# Shaping a nanobody interface against ClpS

The target is the bacterial ATP-dependent Clp protease adaptor ClpS.

Target sequence: MNGARTPSATSRPASTPARTARPARTEEPAPQPVRAWRVVLIDDDDHSYEYVIEMLAALFGYGREKAFALARIVDTAGRVTLMTADRAECDAKQRQVHAYGADPRIPRSRGSMTALVEEADTPFA

Starting nanobody, numbered sequentially rather than by an antibody scheme: QLQLVESGGGLVQAGGSMRLSCAASRNIGDYVVGWHRQAPGKQRELVAKIYGQYTRYADSVKGRFTISRDNTKNTVYLQMNSLKVEDTAVYYCAADGGGKYYDYWGQGTQVTVSS

This is the structural model for those sequences.
């Protein structure tokens, strides 16, 4: 009793038809070679709370409440995580922070704040 | 109007421990709260500050002092261990509502560490 009498080699499983518009291929299993990264803002004395709030709104789209909380965290802890993303996105955001410029409210401000890009599974931000 | 009242100061021997309390007249969850100290003839210096679960310490007190808060009591604490004579100062509680200015100050509590 061999299954050679079953000529079902021509039939293939019907895939479920797409009933809704879904992002193609972006939901397929991708390799997991890239670890999540983070952009970390570093405290300094040459930038005001107002500068940080404006910068975070302009570069990250954060609302005033979130931006203010992040400013308090960096002021208190010396550093704060601004976002977690892939390496390329974090590098692009770091460049944007470094290009934003000096705080016009503080005469000694000579340029942008400092941001670091770190792997997100590091013990500290 | 936020009012801050320090307590818990006094005389202690070197190597000893003491806990300071800063009682606030209302909720301080949106404030950065700090302990500062001023020794005779010295400028006032930040000792520690807290916002939410985030803290920072002066290098001179790291590992010996711990800042904490109890939001149900609107109170911030400074636990001081392994006290040294150079920790002798008036200790002030201060709160900053958002601007790197300490807008509200307590009257201070004296801590004296004897050898």
């Amino acid at each position: 009793m061999n299954g050679a009498r079953t000529p079902s080699a021509t039939s293939r499983p019907a895939s479920t038809p797409a009933r809704t518009a879904r992002p193609a291929r972006t939901e397929e299993p991708a390799p997991q070679p890239v670890r999540a990264w983070r952009v970390v803002l570093i405290d300094d004395d040459d930038h005001s709370y107002e500068y940080v709030i404006e910068m975070l709104a302009a570069l990250f789209g954060y609302g005033r409440e979130k931006a203010f909380a992040l400013a308090r965290i960096v002021d208190t802890a010396g550093r704060v995580t601004l976002m977690t993303a892939d390496r390329a996105e974090c590098d692009a955001k770091q460049r944007q922070v470094h290009a934003y410029g000096a705080d016009p409210r503080i005469p000694r401000s000579r340029g942008s704040m400092t941001a670091l890009v770190e792997e997100a599974d590091t013990p500290f931000a | 109007q936020l009012q801050l009242v320090e307590s818990g100061g006094g005389l202690v021997q070197a190597g000893g421990s003491m806990r300071l309390s800063c009682a606030a007249s209302r909720n301080i969850g949106d404030y950065v709260v700090g302990w500062h100290r001023q020794a005779p003839g010295k400028q006032r210096e930040l000792v520690a500050k807290i916002y939410g679960q985030y803290t920072r310490y002066a290098d001179s007190v790291k590992g010996r002092f711990t800042i904490s808060r109890d939001n149900t009591k609107n109170t911030v604490y400074l636990q001081m261990n392994s006290l040294k004579v150079e920790d002798t100062a008036v200790y002030y509680c201060a709160a900053d509502g958002g601007g790197k200015y300490y807008d509200y100050w307590g009257q201070g509590t004296q801590v004296t560490v004897s050898s």

Nothing here is measured in a lab: the structures are predicted, and each outcome is judged from the computed interface.

## 1. Y51V + R56S

With Y51V + R56S, both in CDR2, the modelled interaction gets much weaker. In the parent sequence, binder Tyr51 rests on the target's helical Arg72, Ile73 and Thr76. Binder Arg56 forms a salt bridge with target Asp43 and hydrogen-bonds to the backbone of Asp75 and Thr76. The shorter valine and serine probably cannot reach these partners, and the candidate has no reliable placement.

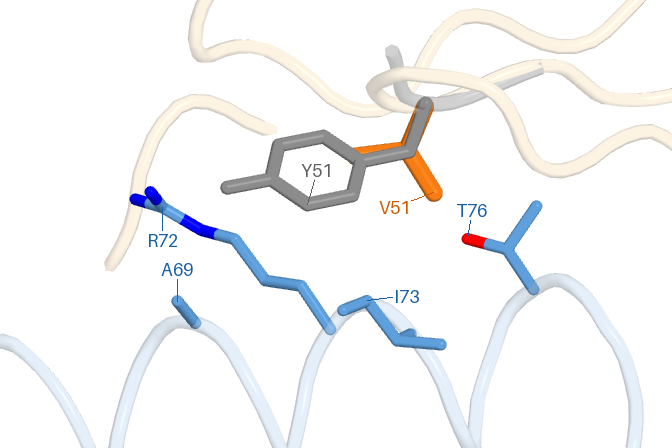
Y51V overlaid on the parent pose, with the old side chain gray, the new one orange and target Ala69, Arg72, Ile73 and Thr76 blue. These views use one predicted model apiece and draw its polar contacts as dashes; some don't hold up in repeat predictions, and the text doesn't count them.

## 2. Y54F + G97R

Y54F + G97R is predicted to be very damaging. In the parent, CDR2 Tyr54 covers target Ile73, Thr76 and Ala77, while CDR3 Gly97 hydrogen-bonds through its backbone to target Arg72. The lost hydroxyl could matter, as could a bulky positive residue near that arginine, but the new pose is too uncertain to tell.

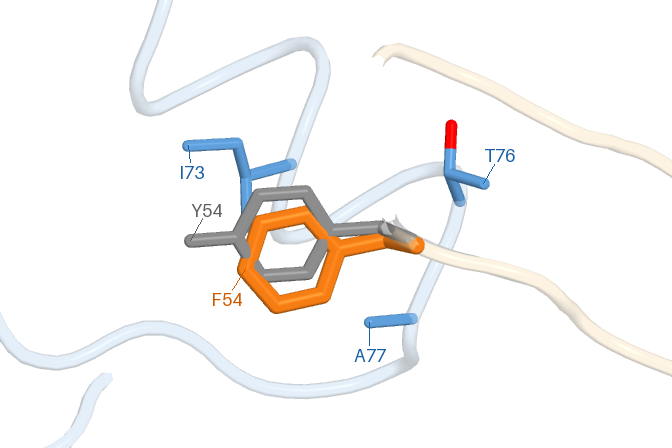
Y54F overlaid on the parent pose beside target Ile73, Thr76 and Ala77.

## 3. I50W + Y51A

The candidate carrying I50W + Y51A is expected to be a much weaker binder. In CDR2, Ile50 only grazes target Thr76, and tryptophan adds bulk that may be hard to accommodate. Alanine meanwhile removes the neighboring ring from the target helix. Either could explain why no dependable pose emerges.

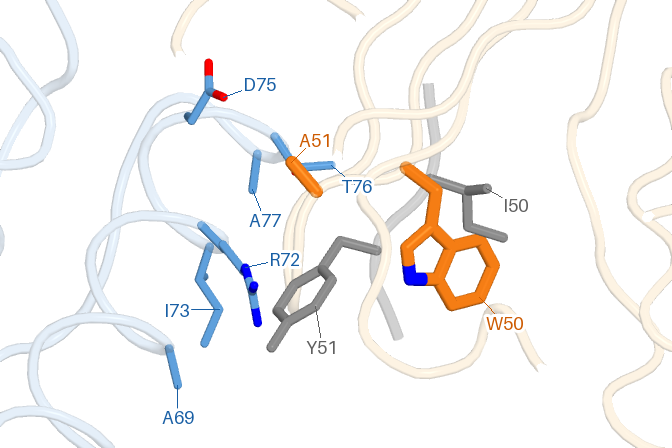
I50W + Y51A overlaid on the parent pose, near target residues including Arg72, Ile73 and Thr76.

## 4. Y51F + Q53E

Y51F + Q53E is predicted to be highly advantageous, and this candidate becomes the parent sequence. Binder Phe51 retains the packing against target Arg72, Ile73 and Thr76 and adds Ala69. A ring without a hydroxyl may better suit this largely nonpolar patch. CDR2 position 53 has no lasting target contact before or after, though its contribution cannot be separated.

The pose also shifts, giving hydrogen bonds from binder Asp96 to target Tyr49 and from binder Lys100 to the backbone of target His47.

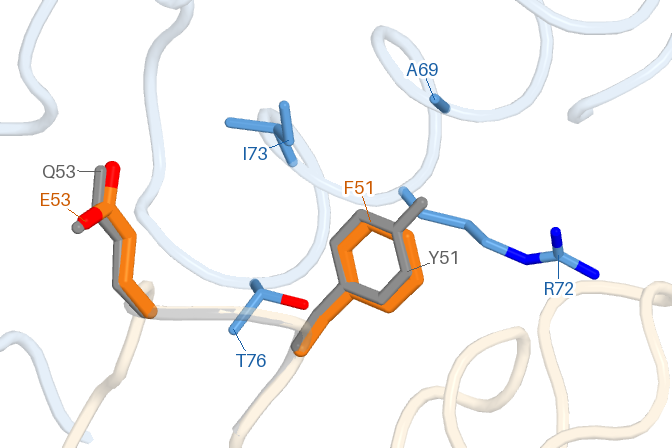
Y51F + Q53E with target Ala69, Arg72, Ile73 and Thr76, the old binder overlaid on the new pose.

## 5. Y101F + D103I

The modelled interaction gets weaker with Y101F + D103I. Neither CDR3 position steadily touches the target in either design, so the effect is probably indirect. As the nanobody shifts, its Asp96 loses the hydrogen bond to target Tyr49, and its Lys100 loses those to the backbone of target Asp44 and His47. A backbone hydrogen bond gained from binder Gly97 to target Arg72 apparently does not compensate.

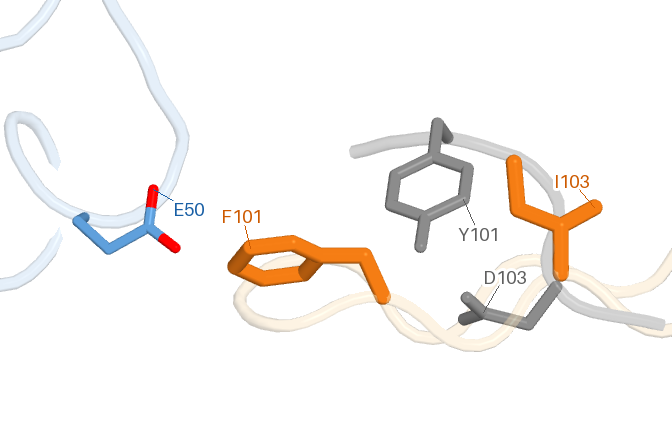
Y101F + D103I with target Glu50, the old binder overlaid on the new pose.

## 6. F51Y + Y102F

F51Y + Y102F is predicted to be very harmful. With its hydroxyl restored, binder residue 51 no longer contacts target Ala69, although the shifted pose adds a backbone hydrogen bond from binder Asp96 to target Arg72. CDR3 position 102 has no steady contact with either ring. Suspicion therefore falls on the hydroxyl, but the pair does not isolate it.

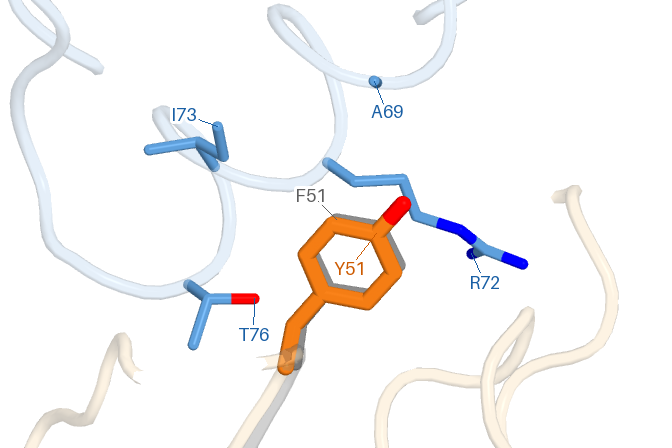
F51Y beside target Ala69, Arg72, Ile73 and Thr76.

## 7. Y54W + Y102L

A much weaker binder is expected from Y54W + Y102L. Binder Tyr54 lies against target Ile73, Thr76 and Ala77, where the larger tryptophan may not fit. Leucine replaces a CDR3 ring that has no regular target partner but might support its own loop. Without a trustworthy pose, both explanations remain tentative.

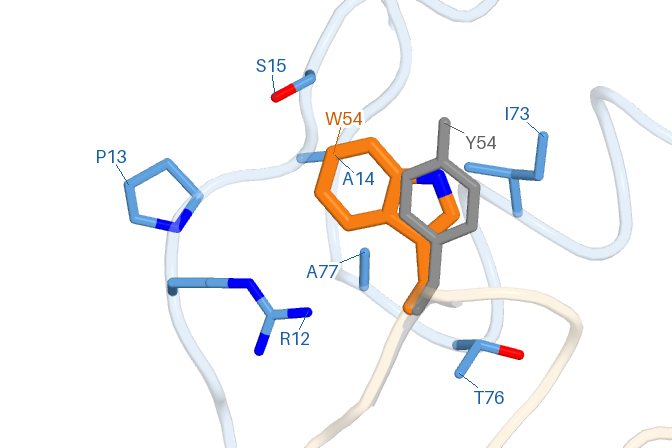
Y54W overlaid on the parent pose, with target Arg12 to Ser15, Ile73, Thr76 and Ala77.

## 8. Y57E + Y102S

Y57E + Y102S is predicted to be damaging. These substitutions trade rings in CDR2 and CDR3 for polar side chains, with no persistent target contact before or after. The pose moves, however, and binder Asp96 loses its hydrogen bond to target Tyr49 while binder Lys100 stops packing against target Asp75. One or both rings may help position the contacting residues.

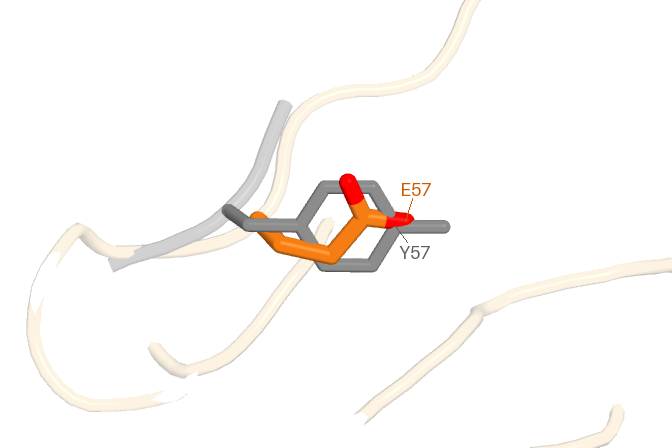
Y57E with the old binder overlaid on the new pose and no target residue near enough to draw.

## 9. V32P + G52A

After V32P + G52A, the modelled interaction gets far weaker. Val32 in CDR1 normally leans on target Arg72, whereas Gly52 in CDR2 has no stable contact. Proline restricts the backbone and removes an amide hydrogen, and alanine allows fewer conformations than glycine. A distorted loop is plausible, though the candidate cannot be placed with confidence.

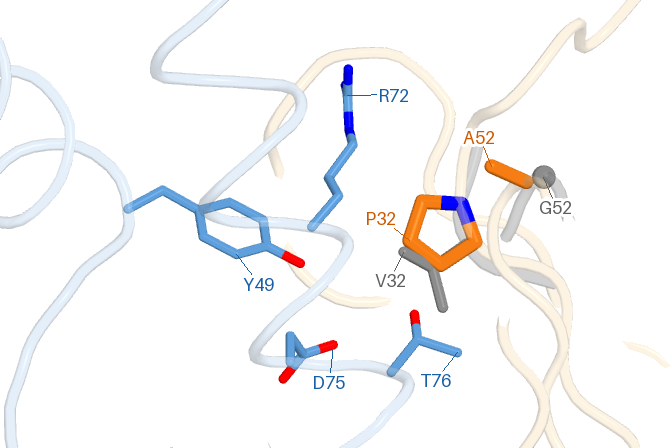
V32P + G52A overlaid on the parent pose, with target Tyr49, Arg72, Asp75 and Thr76.

## 10. K100G + Y101A

The CDR3 pair K100G + Y101A is predicted to be severely harmful. Binder Lys100 hydrogen-bonds to the target's loop backbone at Asp44 and His47 and lies against Tyr49 and Asp75. Glycine keeps only a glancing contact with target Tyr49, a likely source of the loss, since binder position 101 has no steady contact either way. The shifted nanobody also trades its Asp96 hydrogen bond to target Tyr49 for one from its Gly97 backbone to target Arg72.

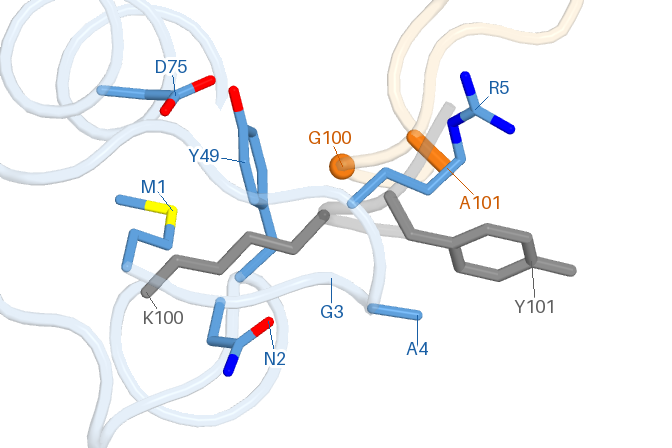
K100G + Y101A with target Met1 to Arg5, Tyr49 and Asp75.

## 11. Y54S + Y101E

Y54S + Y101E is expected to give a far weaker binder. Serine is probably too small to replace binder Tyr54 against target Ile73, Thr76 and Ala77. Binder Tyr101 has no steady contact, but glutamate there adds negative charge to a loop facing target aspartates. No convincing pose is available to distinguish these effects.

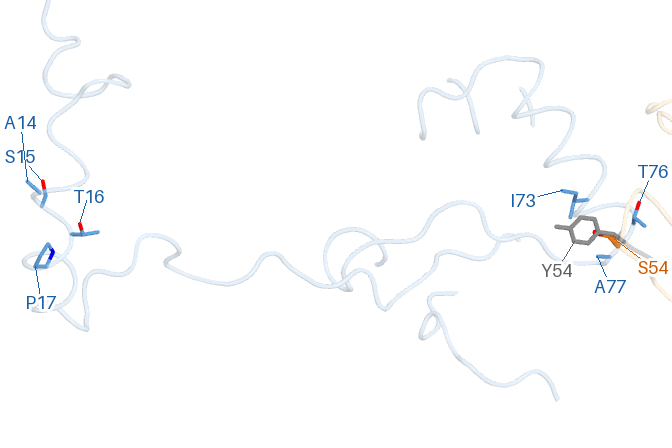
Y54S with target Ala14 to Pro17, Ile73, Thr76 and Ala77.

## 12. Y31L + Y102F

With Y31L + Y102F, the modelled interaction gets stronger, and both substitutions join the parent sequence. In CDR1, Leu31 brushes target Arg72 where tyrosine had no steady contact, while binder position 102 still has none.

The nanobody settles differently: its Asp96 gains a salt bridge with target Arg72 and no longer sits near the like-charged target Asp75. Better charge pairing may outweigh the loss of its hydrogen bond to target Tyr49 and of binder Lys100's packing against target Asp75.

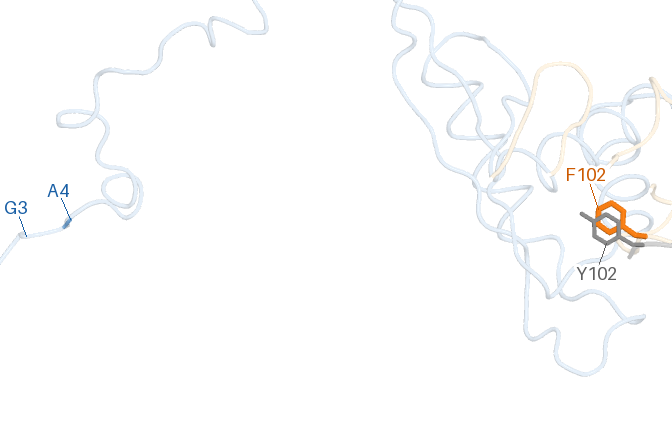
Y102F with target Gly3 and Ala4.

## 13. G99R + K100L

G99R + K100L is predicted to be highly damaging. In this parent, binder Lys100 forms a salt bridge with target Asp43, hydrogen-bonds to the backbone of Asp44 and His47, and rests on Tyr49. Leucine could supply only the packing. Arginine may also crowd the spot where binder Gly99 skims target Tyr49, but the candidate's pose is unresolved.

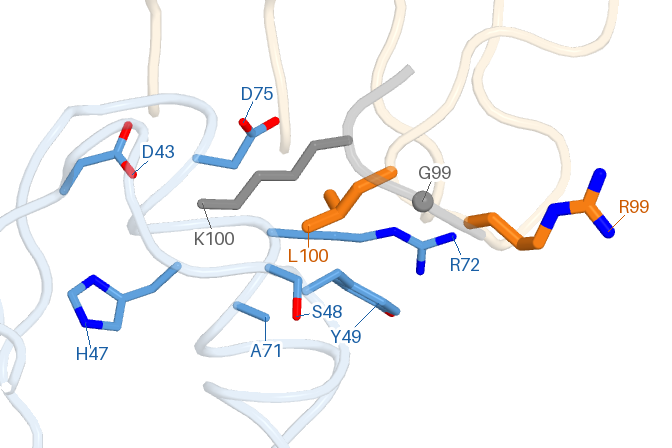
G99R + K100L among target residues including Asp43, His47, Tyr49 and Asp75.

## 14. F51L + R56S

The modelled interaction gets much weaker with F51L + R56S. Leucine is nonpolar but lacks the broad face that binder Phe51 presents to target Ala69, Arg72, Ile73 and Thr76. Serine lacks the charge and reach with which binder Arg56 links target Asp43 to the helix backbone. As in candidate 1, changing both positions leaves no reliable pose.

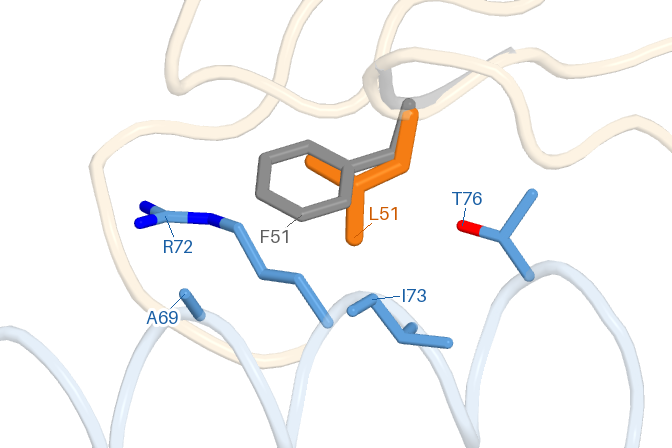
F51L overlaid on the parent pose beside target Ala69, Arg72, Ile73 and Thr76.

## 15. G29N + G52L

G29N + G52L is predicted to be tolerated, with little change, so the parent sequence stays. Neither the CDR1 nor the CDR2 position holds a target contact before or after. Since position 52 accepts leucine here, V32P becomes the likelier cause of the loss in candidate 9, although the parents differ.

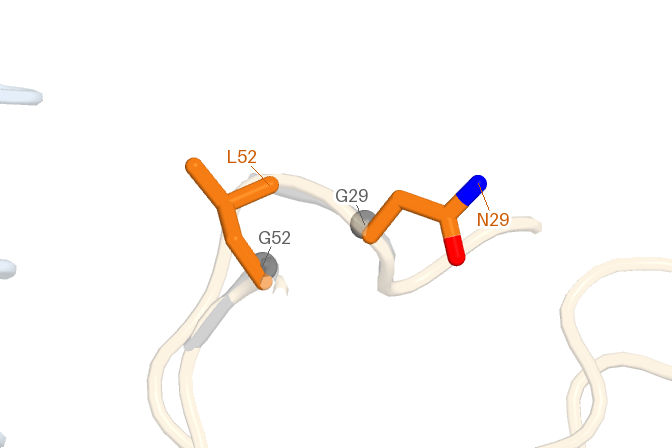
G29N + G52L, with no target residue close enough to show.

## 16. I50T + R56V

I50T + R56V is predicted to be very harmful. Binder Ile50 has only a marginal contact with target Thr76. Valine, however, cannot reproduce binder Arg56's salt bridge to target Asp43 or its hydrogen bonds to the backbone of Asp75 and Thr76. The pose is again uncertain, and the recurring loss suggests that this arginine matters.

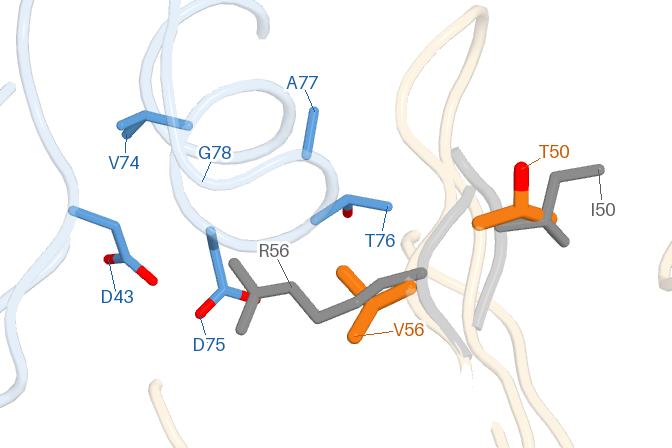
I50T + R56V overlaid on the parent pose, with target Asp43 and Val74 to Gly78.

## 17. V32I + F51Y

The V32I + F51Y candidate is expected to be a much weaker binder. Binder Ile32 keeps valine's contact with target Arg72 and adds Asp75, while binder Tyr51 again loses target Ala69. Isoleucine beside a carboxylate may carry its own cost, but the parallel with candidate 6 points toward the hydroxyl at position 51.

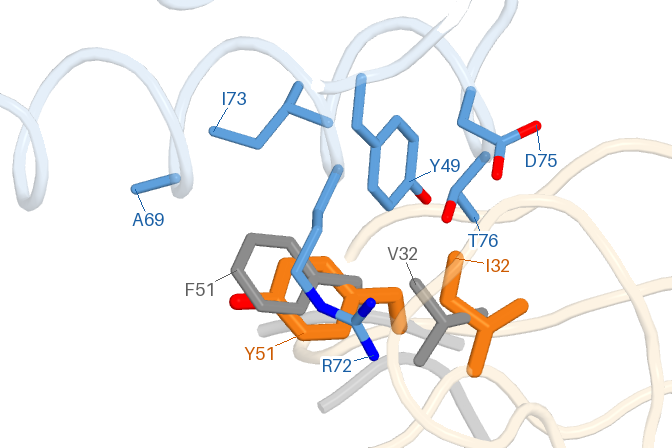
V32I + F51Y with target Tyr49, Ala69, Arg72, Ile73, Asp75 and Thr76.

## 18. I28V + D103F

I28V + D103F is predicted to be harmless, but brings no gain and is not kept. These CDR1 and CDR3 positions lack steady target contacts in both designs. Binder Lys100 regains packing against target Asp75 and loses its hydrogen bond to the backbone of His47, changes that may roughly cancel.

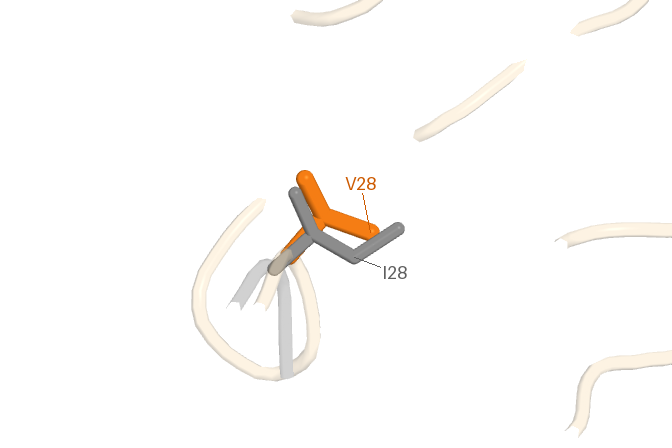
I28V, with no target residue within drawing distance.

## 19. L31A + D96Y

With L31A + D96Y, the modelled interaction gets far weaker. Both binder positions face target Arg72, Leu31 touching it lightly and Asp96 forming a salt bridge. Alanine shortens the first side chain, and tyrosine replaces the second's charge with bulk. Losing the salt bridge is a plausible cause, though no credible pose confirms it.

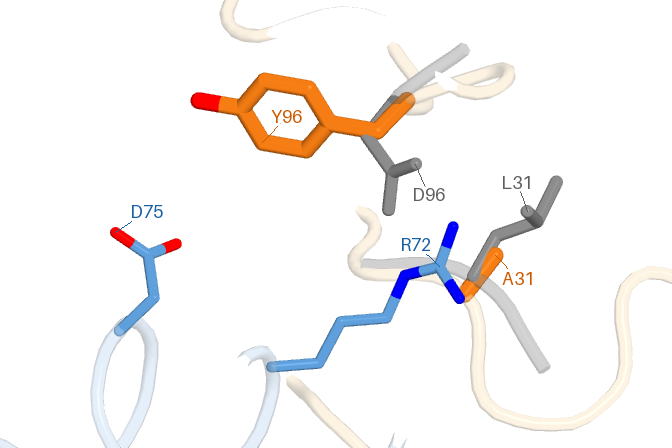
L31A + D96Y overlaid on the parent pose beside target Arg72 and Asp75.

## What ClpS wants from a binder

The best design is candidate 12, which carries Y31L + Y51F + Q53E + Y102F. It is expected to be a much stronger binder than the starting nanobody, and its interface is predicted with moderate confidence.

Final sequence: QLQLVESGGGLVQAGGSMRLSCAASRNIGDLVVGWHRQAPGKQRELVAKIFGEYTRYADSVKGRFTISRDNTKNTVYLQMNSLKVEDTAVYYCAADGGGKYFDYWGQGTQVTVSS

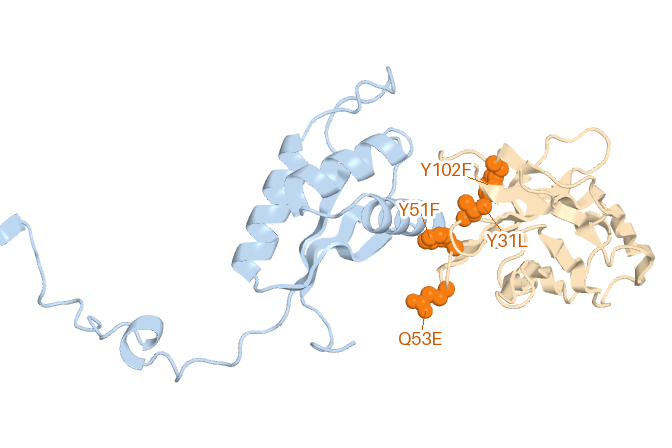
The final complex, with the target pale blue, the binder pale orange and side chains that differ from the start as orange spheres.

Because substitutions come in pairs, preferences at single positions are inferences. Against the target helix from Ala69 to Ala77, the predictions favor phenylalanine at binder position 51 and tyrosine at 54. Around target Arg72, they favor the binder's negative Asp96, compact Val32 and a backbone hydrogen bond from Asp30.

The target's acidic residues are best met, in these models, by long positive side chains. Binder Lys49, which is never varied, pairs with target Asp75. Binder Arg56 and Lys100 pair with target Asp43 and hydrogen-bond to the target backbone.

The predictions argue against a hydroxyl or a nonaromatic residue at binder position 51, replacing Tyr54, proline at 32, and removing the charge at 56, 96 or 100. Positions 28, 29, 52 and 103 accept some changes, but even substitutions without a target contact can shift the pose and weaken the modelled interaction.